How does a binder grip an exposed patch of β-strands where greasy side chains lie among acidic ones? It has to cover the hydrophobic surface while compensating the polar groups that lose their water. That is the problem posed by this site on GAR1, an H/ACA ribonucleoprotein complex subunit from Halobacteriales.

The target sequence: MKRAGDVVRSAQGLAIVRCPDDDHPDIGAEVVDERLTDVGRVVDVFGPVSKPYLAVTPDDATPAELLGAKLYVR

The starting nanobody: QVQLVETGGGLVQPGGSLRLSCTASGFPFDKYFANWVRQAPGKGLEWLSSILSDGSLILYADSVKGRFTISRDNAKNTLYLQMNSLQPDDTAVYFCAKFLVSSSGSGHWYWGQGTQVTVSS

Computed backbone of the complex, before any changes:
């Protein structure tokens, strides 16, 4: 599975993920944690083109609970 | 049709200020992060700042933190960048930029024609 990035912030129901490079998931991609548990879906891409941020809407967890999590594209 | 139009650039002396505007159309501007980027002569794109749809999260590049302020007016579909303490190395074409998924399902970065900012004594 491809790495989406790390959750670095939370805001307004979103987990903000920092991508490691420009090979980011598209809007609509589903993401999972290291245990392959469903986390949520990418709803926005922003920031630097070379290392974008993703906005992820969590399925179940609050965004703050996801801080520091490593996320992967399903 | 996605459209982004930047305005407000110009010539300014070192230490000066400018306020840039970007008017967006063709997508639901009020639902997305909005971004400022720039391209200095002979260089690649440099990301400057992003702001969440409701303004509750704002991010800045270290190179502009404390000098630039991003804001938005969703009722006017307009993004702003207040630039203070401008220096010659801030000389660039400034763009607002947005990643969007087209009707074909492919994601692309969009930006406008840009607005030139020149900082020179």
């Amino acid at each position: 599975m491809k790495r989406a990035g790390d959750v670095v912030r939370s805001a307004q129901g979103l987990a903000i993920v920092r991508c490691p490079d420009d090979d980011h998931p598209d809007i609509g991609a589903e993401v999972v944690d290291e245990r392959l548990t469903d986390v949520g879906r990418v709803v926005d891409v922003f920031g630097p083109v070379s290392k974008p941020y993703l906005a992820v809407t969590p399925d179940d967890a609050t965004p703050a609970e996801l801080l520091g999590a490593k996320l992967y594209v399903r | 049709q996605v459209q982004l139009v930047e305005t407000g650039g110009g010539l300014v002396q070192p230490g000066g200020s400018l306020r840039l505007s970007c008017t967006a159309s063709g997508f639901p501007f009020d639902k997305y992060f909005a971004n400022w980027v720039r391209q200095a002569p002979g260089k690649g794109l440099e990301w400057l700042s992003s702001i969440l749809s409701d303004g509750s999260l704002i991010l800045y590049a270290d190179s502009v933190k404390g000098r630039f302020t991003i804001s938005r007016d969703n009722a006017k579909n307009t993004l702003y960048l207040q630039m203070n303490s401008l220096q010659p190395d801030d000389t660039a074409v400034y763009f607002c930029a947005k990643f969007l998924v087209s009707s074909s399902g492919s994601g692309h970065w969009y930006w406008g024609q840009g607005t030139q900012v020149t900082v020179s004594s």

All structures and outcomes here are computed predictions, and none has been measured. Residues are numbered sequentially along each chain, without an antibody numbering scheme. Each variant is made from, and compared with, the template, meaning the best design so far.

Can S50R be regarded as beneficial for engaging the target? No, it is predicted to be highly detrimental. In CDR2, S50 rests against target F46 and hydrogen bonds to the backbone of target G47. The mutant has no reliable modelled pose, possibly because a long, charged arginine cannot fit where serine does.

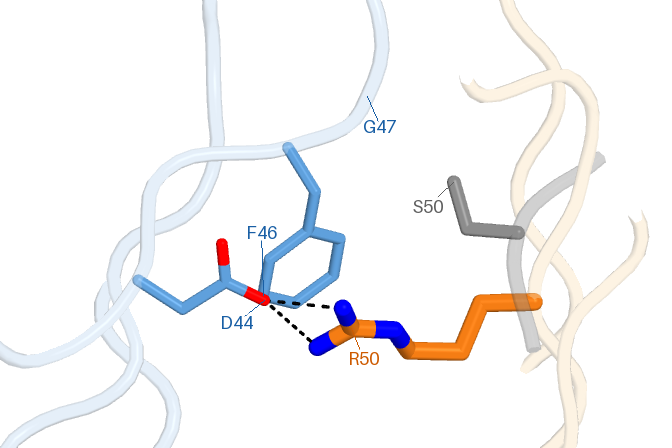
S50R beside target D44, F46 and G47, with the old side chain gray, the new one orange and target residues blue. Only one of the repeated predictions is pictured each time, with dashes for its possible hydrogen bonds; the text follows the consensus of the predictions, so the two can differ.

Are S50N and D54N likely to make the binder stickier? No, it is expected to be far less sticky, and its placement becomes uncertain. Asparagine adds bulk beside target F46 and G47, while D54N removes the charge from a CDR2 residue that hydrogen bonds to target Q12. Either could be responsible.

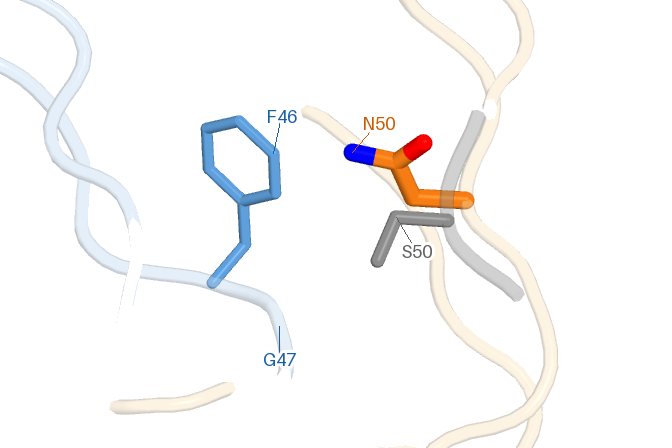
S50N with target F46 and G47.

Does binding survive D54H and G107H intact? No, it is predicted to weaken. One histidine replaces the partner of target Q12, and the other puts a ring on a CDR3 glycine that grazes target D26. With no dependable pose, the cause stays open.

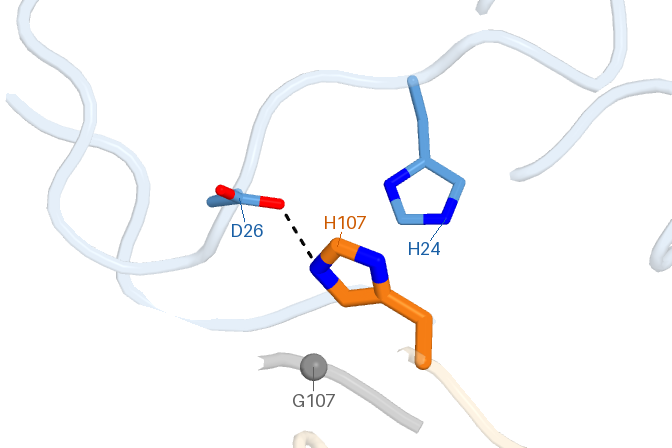
G107H near target H24 and D26.

Does Y32G undermine what the template does well? No, it builds on it, and predicted binding improves. The CDR1 tyrosine lies against target D44, which glycine hardly reaches. Binder L52 now meets target L14, and the backbone of binder G107 hydrogen bonds to target D26.

In exchange, target D44 loses its salt bridge to binder K98 and its packing with binder F33, and binder N35 slips off target F46. Removing the ring may let the loops settle differently. Y32G joins the template.

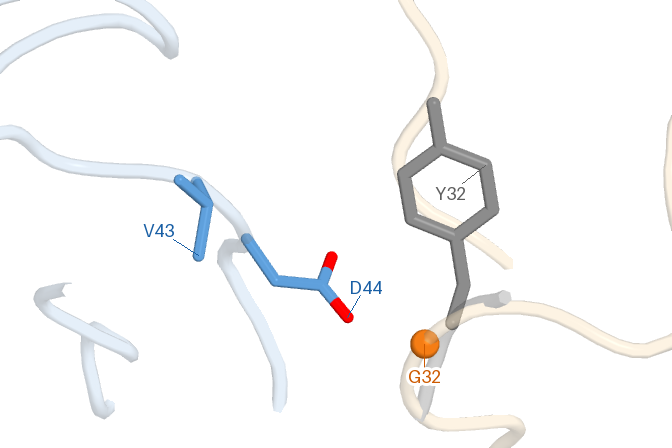
Y32G with target V43 and D44.

Say we engineer in F99Y and S106R: gain, loss, or no real change? A predicted gain. In CDR3, Y99 keeps phenylalanine's contacts with target H24, I27 and V45, and adds packing and a hydrogen bond to target D26. R106 only brushes that aspartate, as serine does. Elsewhere, target Q12 trades binder D54 for S56. The new hydroxyl is a plausible contributor, but its effect is not isolated. Both mutations carry forward.

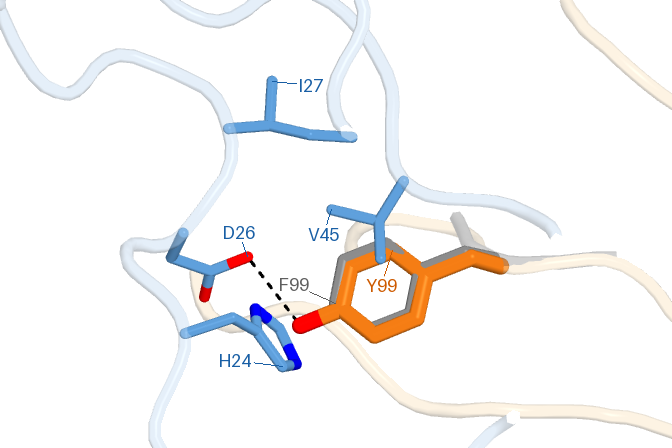
F99Y among target H24, D26, I27 and V45.

Does pairing L59S with Y99H improve binding, or is it a liability? It is a major predicted liability, leaving no trustworthy pose. Binder L59, in CDR2, covers target F46 and Y53, while Y99 spans target H24, D26, I27 and V45. Both replacements are smaller and more polar, so both patches may lose hydrophobic cover.

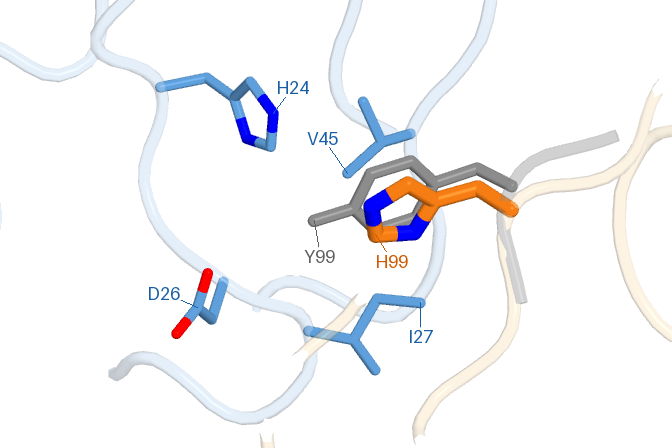
Y99H with target H24, D26, I27 and V45.

Can Y99F with W109Y be regarded as beneficial? No, the pair is modelled as detrimental. F99 gives up target D26. Further along CDR3, tryptophan presses against target V45, F46 and V49, whereas the smaller tyrosine only skims V45, F46 and G47. Either loss could matter.

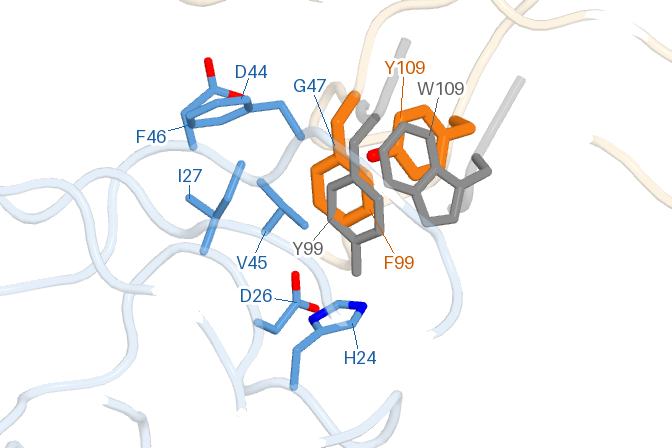
Y99F and W109Y with target H24, D26, I27, D44, V45, F46 and G47.

Are F33Y and Y99I likely to make the binder stickier? No, it is predicted to be much less sticky, with no settled pose. In CDR1, F33 sits against target I16, D44 and F46, where an added hydroxyl may be hard to bury. Isoleucine at 99, meanwhile, has neither a ring nor a way to hydrogen bond its side chain to target D26.

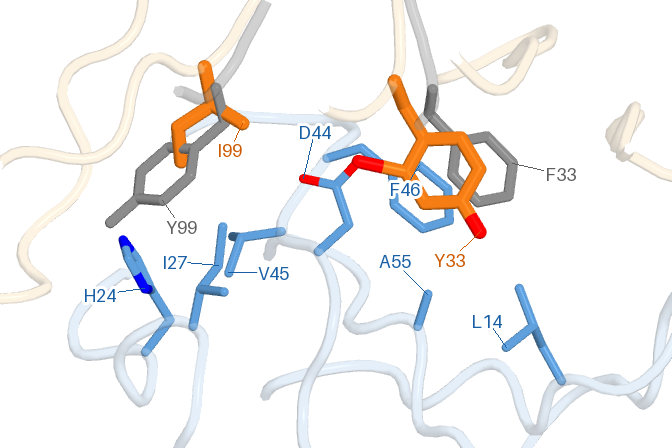
F33Y and Y99I with target L14, H24, I27, D44, V45, F46 and A55.

Does binding survive S56T and L57I intact? Yes, predicted binding is about the same. These conservative CDR2 swaps keep position 56 on target Q12 and position 57 on target A11 and I16. A new backbone hydrogen bond from binder I58 to target R9 brings no clear benefit, and the template stays as it is.

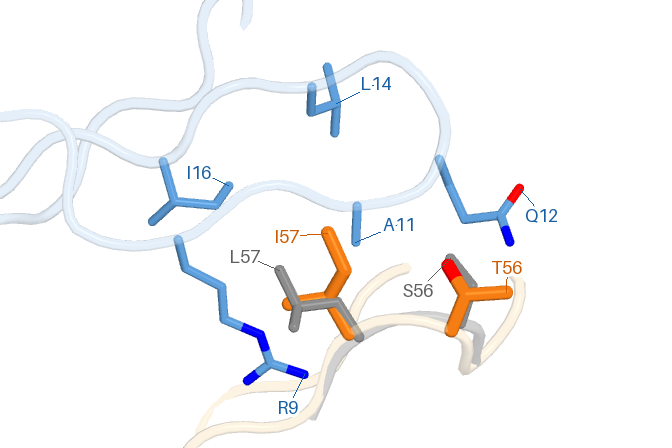
S56T and L57I with target R9, A11, Q12, L14 and I16.

Does W109I undermine what the template does well? Yes, severely, according to the prediction. The binder can no longer be placed with confidence. A compact, branched isoleucine probably cannot stretch across target V45, F46 and V49 as the broad indole does, which also fits tyrosine's faint contacts there.

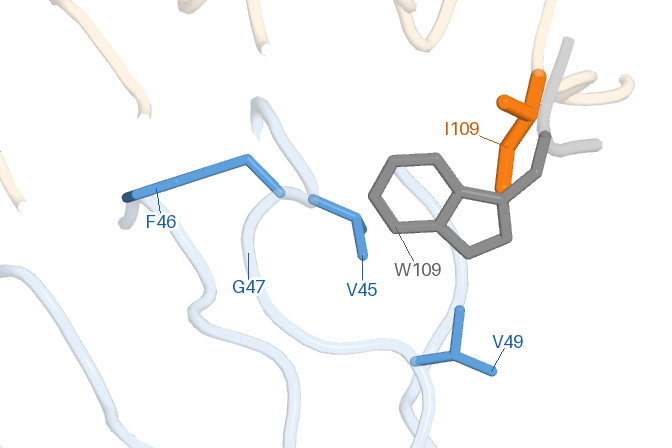
W109I beside target V45, F46, G47 and V49.

Say we introduce A34M and L52A: gain, loss, or no real change? A computed gain. Position 34, in CDR1, makes no lasting target contact before or after. In CDR2, shortening L52 gives up target L14 and leaves a glancing touch on Q12.

Binder S53 and D54 now hydrogen bond to target Q12, and binder S50 to the backbone of target G47, although binder S56 and L59 lose their packing on Q12 and F46, respectively. Alanine may give the loop room to reseat, or methionine may act from within the fold. Both enter the template.

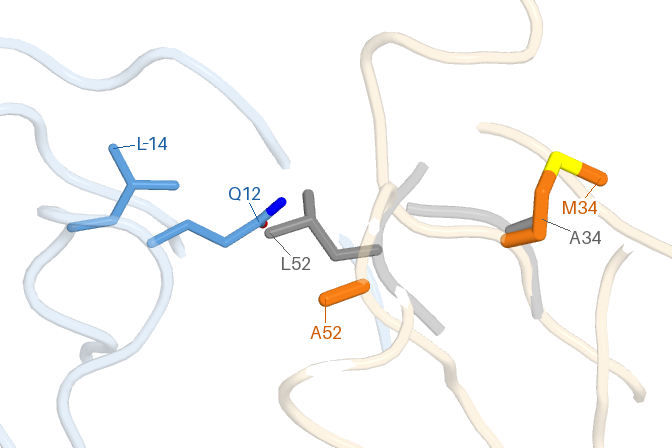
L52A and A34M with target Q12 and L14.

Does L59F with Y99A improve binding, or is it a liability? It is a large predicted liability. F59 reaches target R9, I16 and F46 as well as Y53, but A99 abandons target H24, D26 and I27 and scarcely meets D44 and V45. Both hydrogen bonds to target Q12 also vanish, and binder F33 shifts from target I16 to D44. Extra packing in one place apparently cannot pay for these losses.

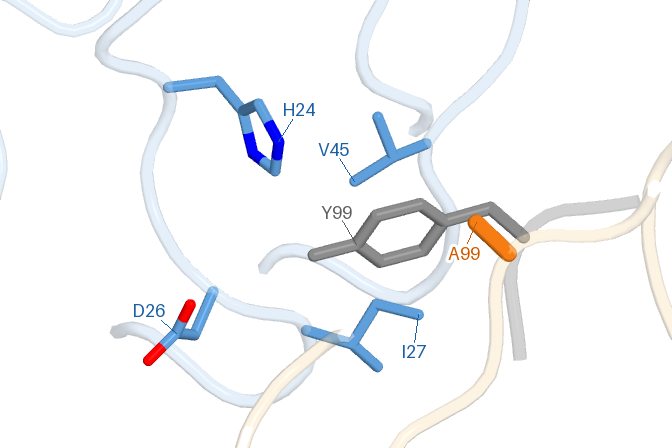
Y99A with target H24, D26, I27 and V45.

Can S53Y be regarded as beneficial? No, it is predicted to be detrimental. The CDR2 serine hydrogen bonds to target Q12, while tyrosine finds no stable partner. Binder D54 also stops packing on Q12, and binder S50 loses its bond to target G47, suggesting that the bulky ring displaces the loop.

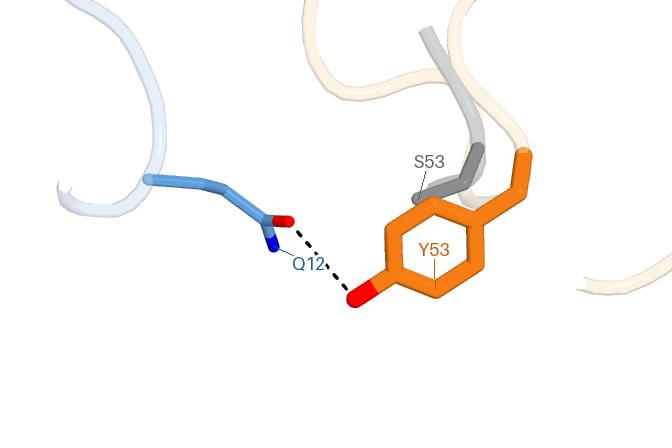
Binder mutation S53Y with target Q12.

Are F33L and L59N likely to make the binder stickier? No, it is expected to be far less sticky, and no convincing pose emerges. Leucine removes the flat ring lying on target I16 and F46, and asparagine replaces a hydrophobic contact with target Y53 by a polar amide. Their effects cannot be separated.

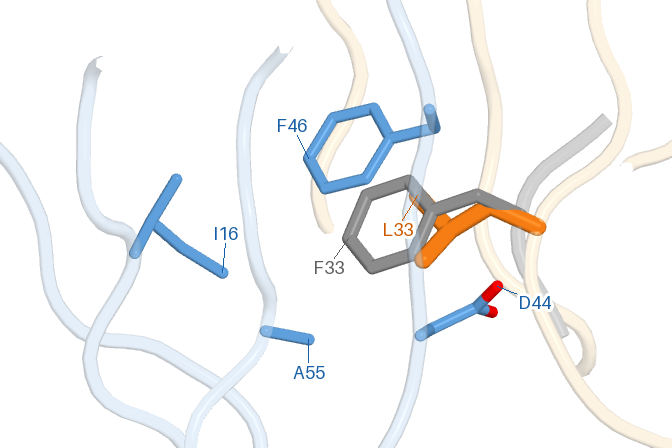
F33L with target I16, D44, F46 and A55.

Does binding survive S102T and S104G intact? Yes, it is modelled as essentially unchanged. Neither CDR3 position touches the target consistently in either form, which probably explains the tolerance. The mutations are not kept.

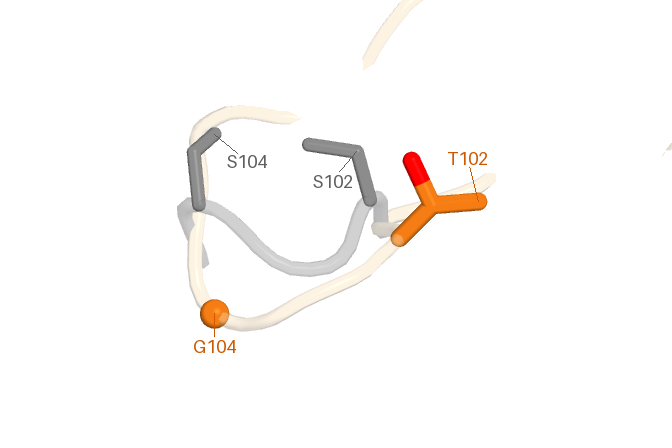
S102T and S104G, with no target residue near enough to draw.

Does Y99N undermine what the template does well? Yes, predicted binding falls sharply. Asparagine retains target V45 but loses H24, D26 and I27, and binder W109 comes away from target V49. New contacts from binder F33 to target D44 and from the binder S53 backbone to target Q12 do not compensate. This single mutation suggests that a polar group is not enough here without the ring's reach and surface.

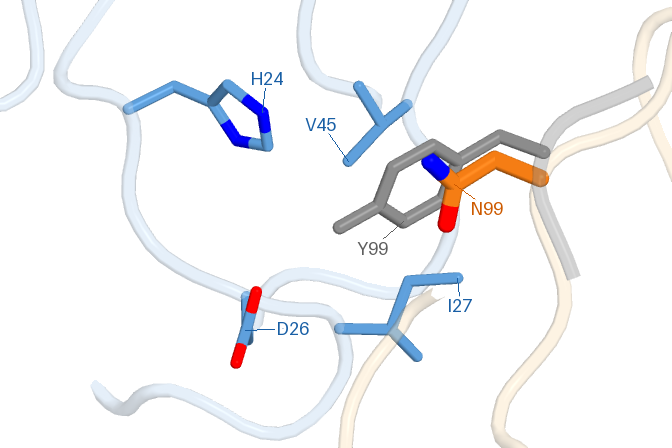
Y99N with target H24, D26, I27 and V45.

The best design in the series carries Y32G, A34M, L52A, F99Y and S106R. It has a confidently modelled interface and ranks far above the start in predicted binding.

Its sequence: QVQLVETGGGLVQPGGSLRLSCTASGFPFDKGFMNWVRQAPGKGLEWLSSIASDGSLILYADSVKGRFTISRDNAKNTLYLQMNSLQPDDTAVYFCAKYLVSSSGRGHWYWGQGTQVTVSS

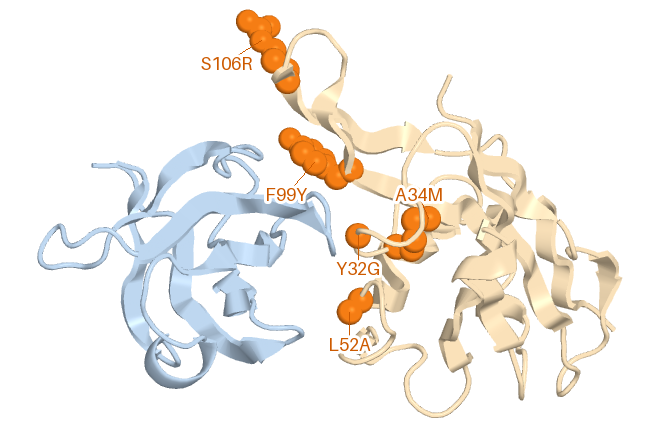
The final complex, with the target pale blue, the binder pale orange and side chains that differ from the start as orange spheres.

So what does GAR1 want from a binder? The predictions favor large aromatics over its hydrophobic patch: binder F33 on target I16 and F46, binder W109 across target V45, F46 and V49, and binder Y99 on target H24, I27 and V45 with a hydrogen bond to D26. Hydrophobic binder residues W47, L57, L59, V101 and W111 extend that cover, and isoleucine appears acceptable at 57.

Around this core, they favor short polar side chains: binder N35 and S50 for the backbone of target G47, and binder S53 and D54 for target Q12. Binder K98 pairs with target D44, and the backbone of binder G107 with target D26. Small residues are favored at binder position 32 and, at least alongside M34, at 52. The predictions argue against adding bulk at binder positions 50 and 53, and against trading the rings at 99 and 109 for smaller side chains.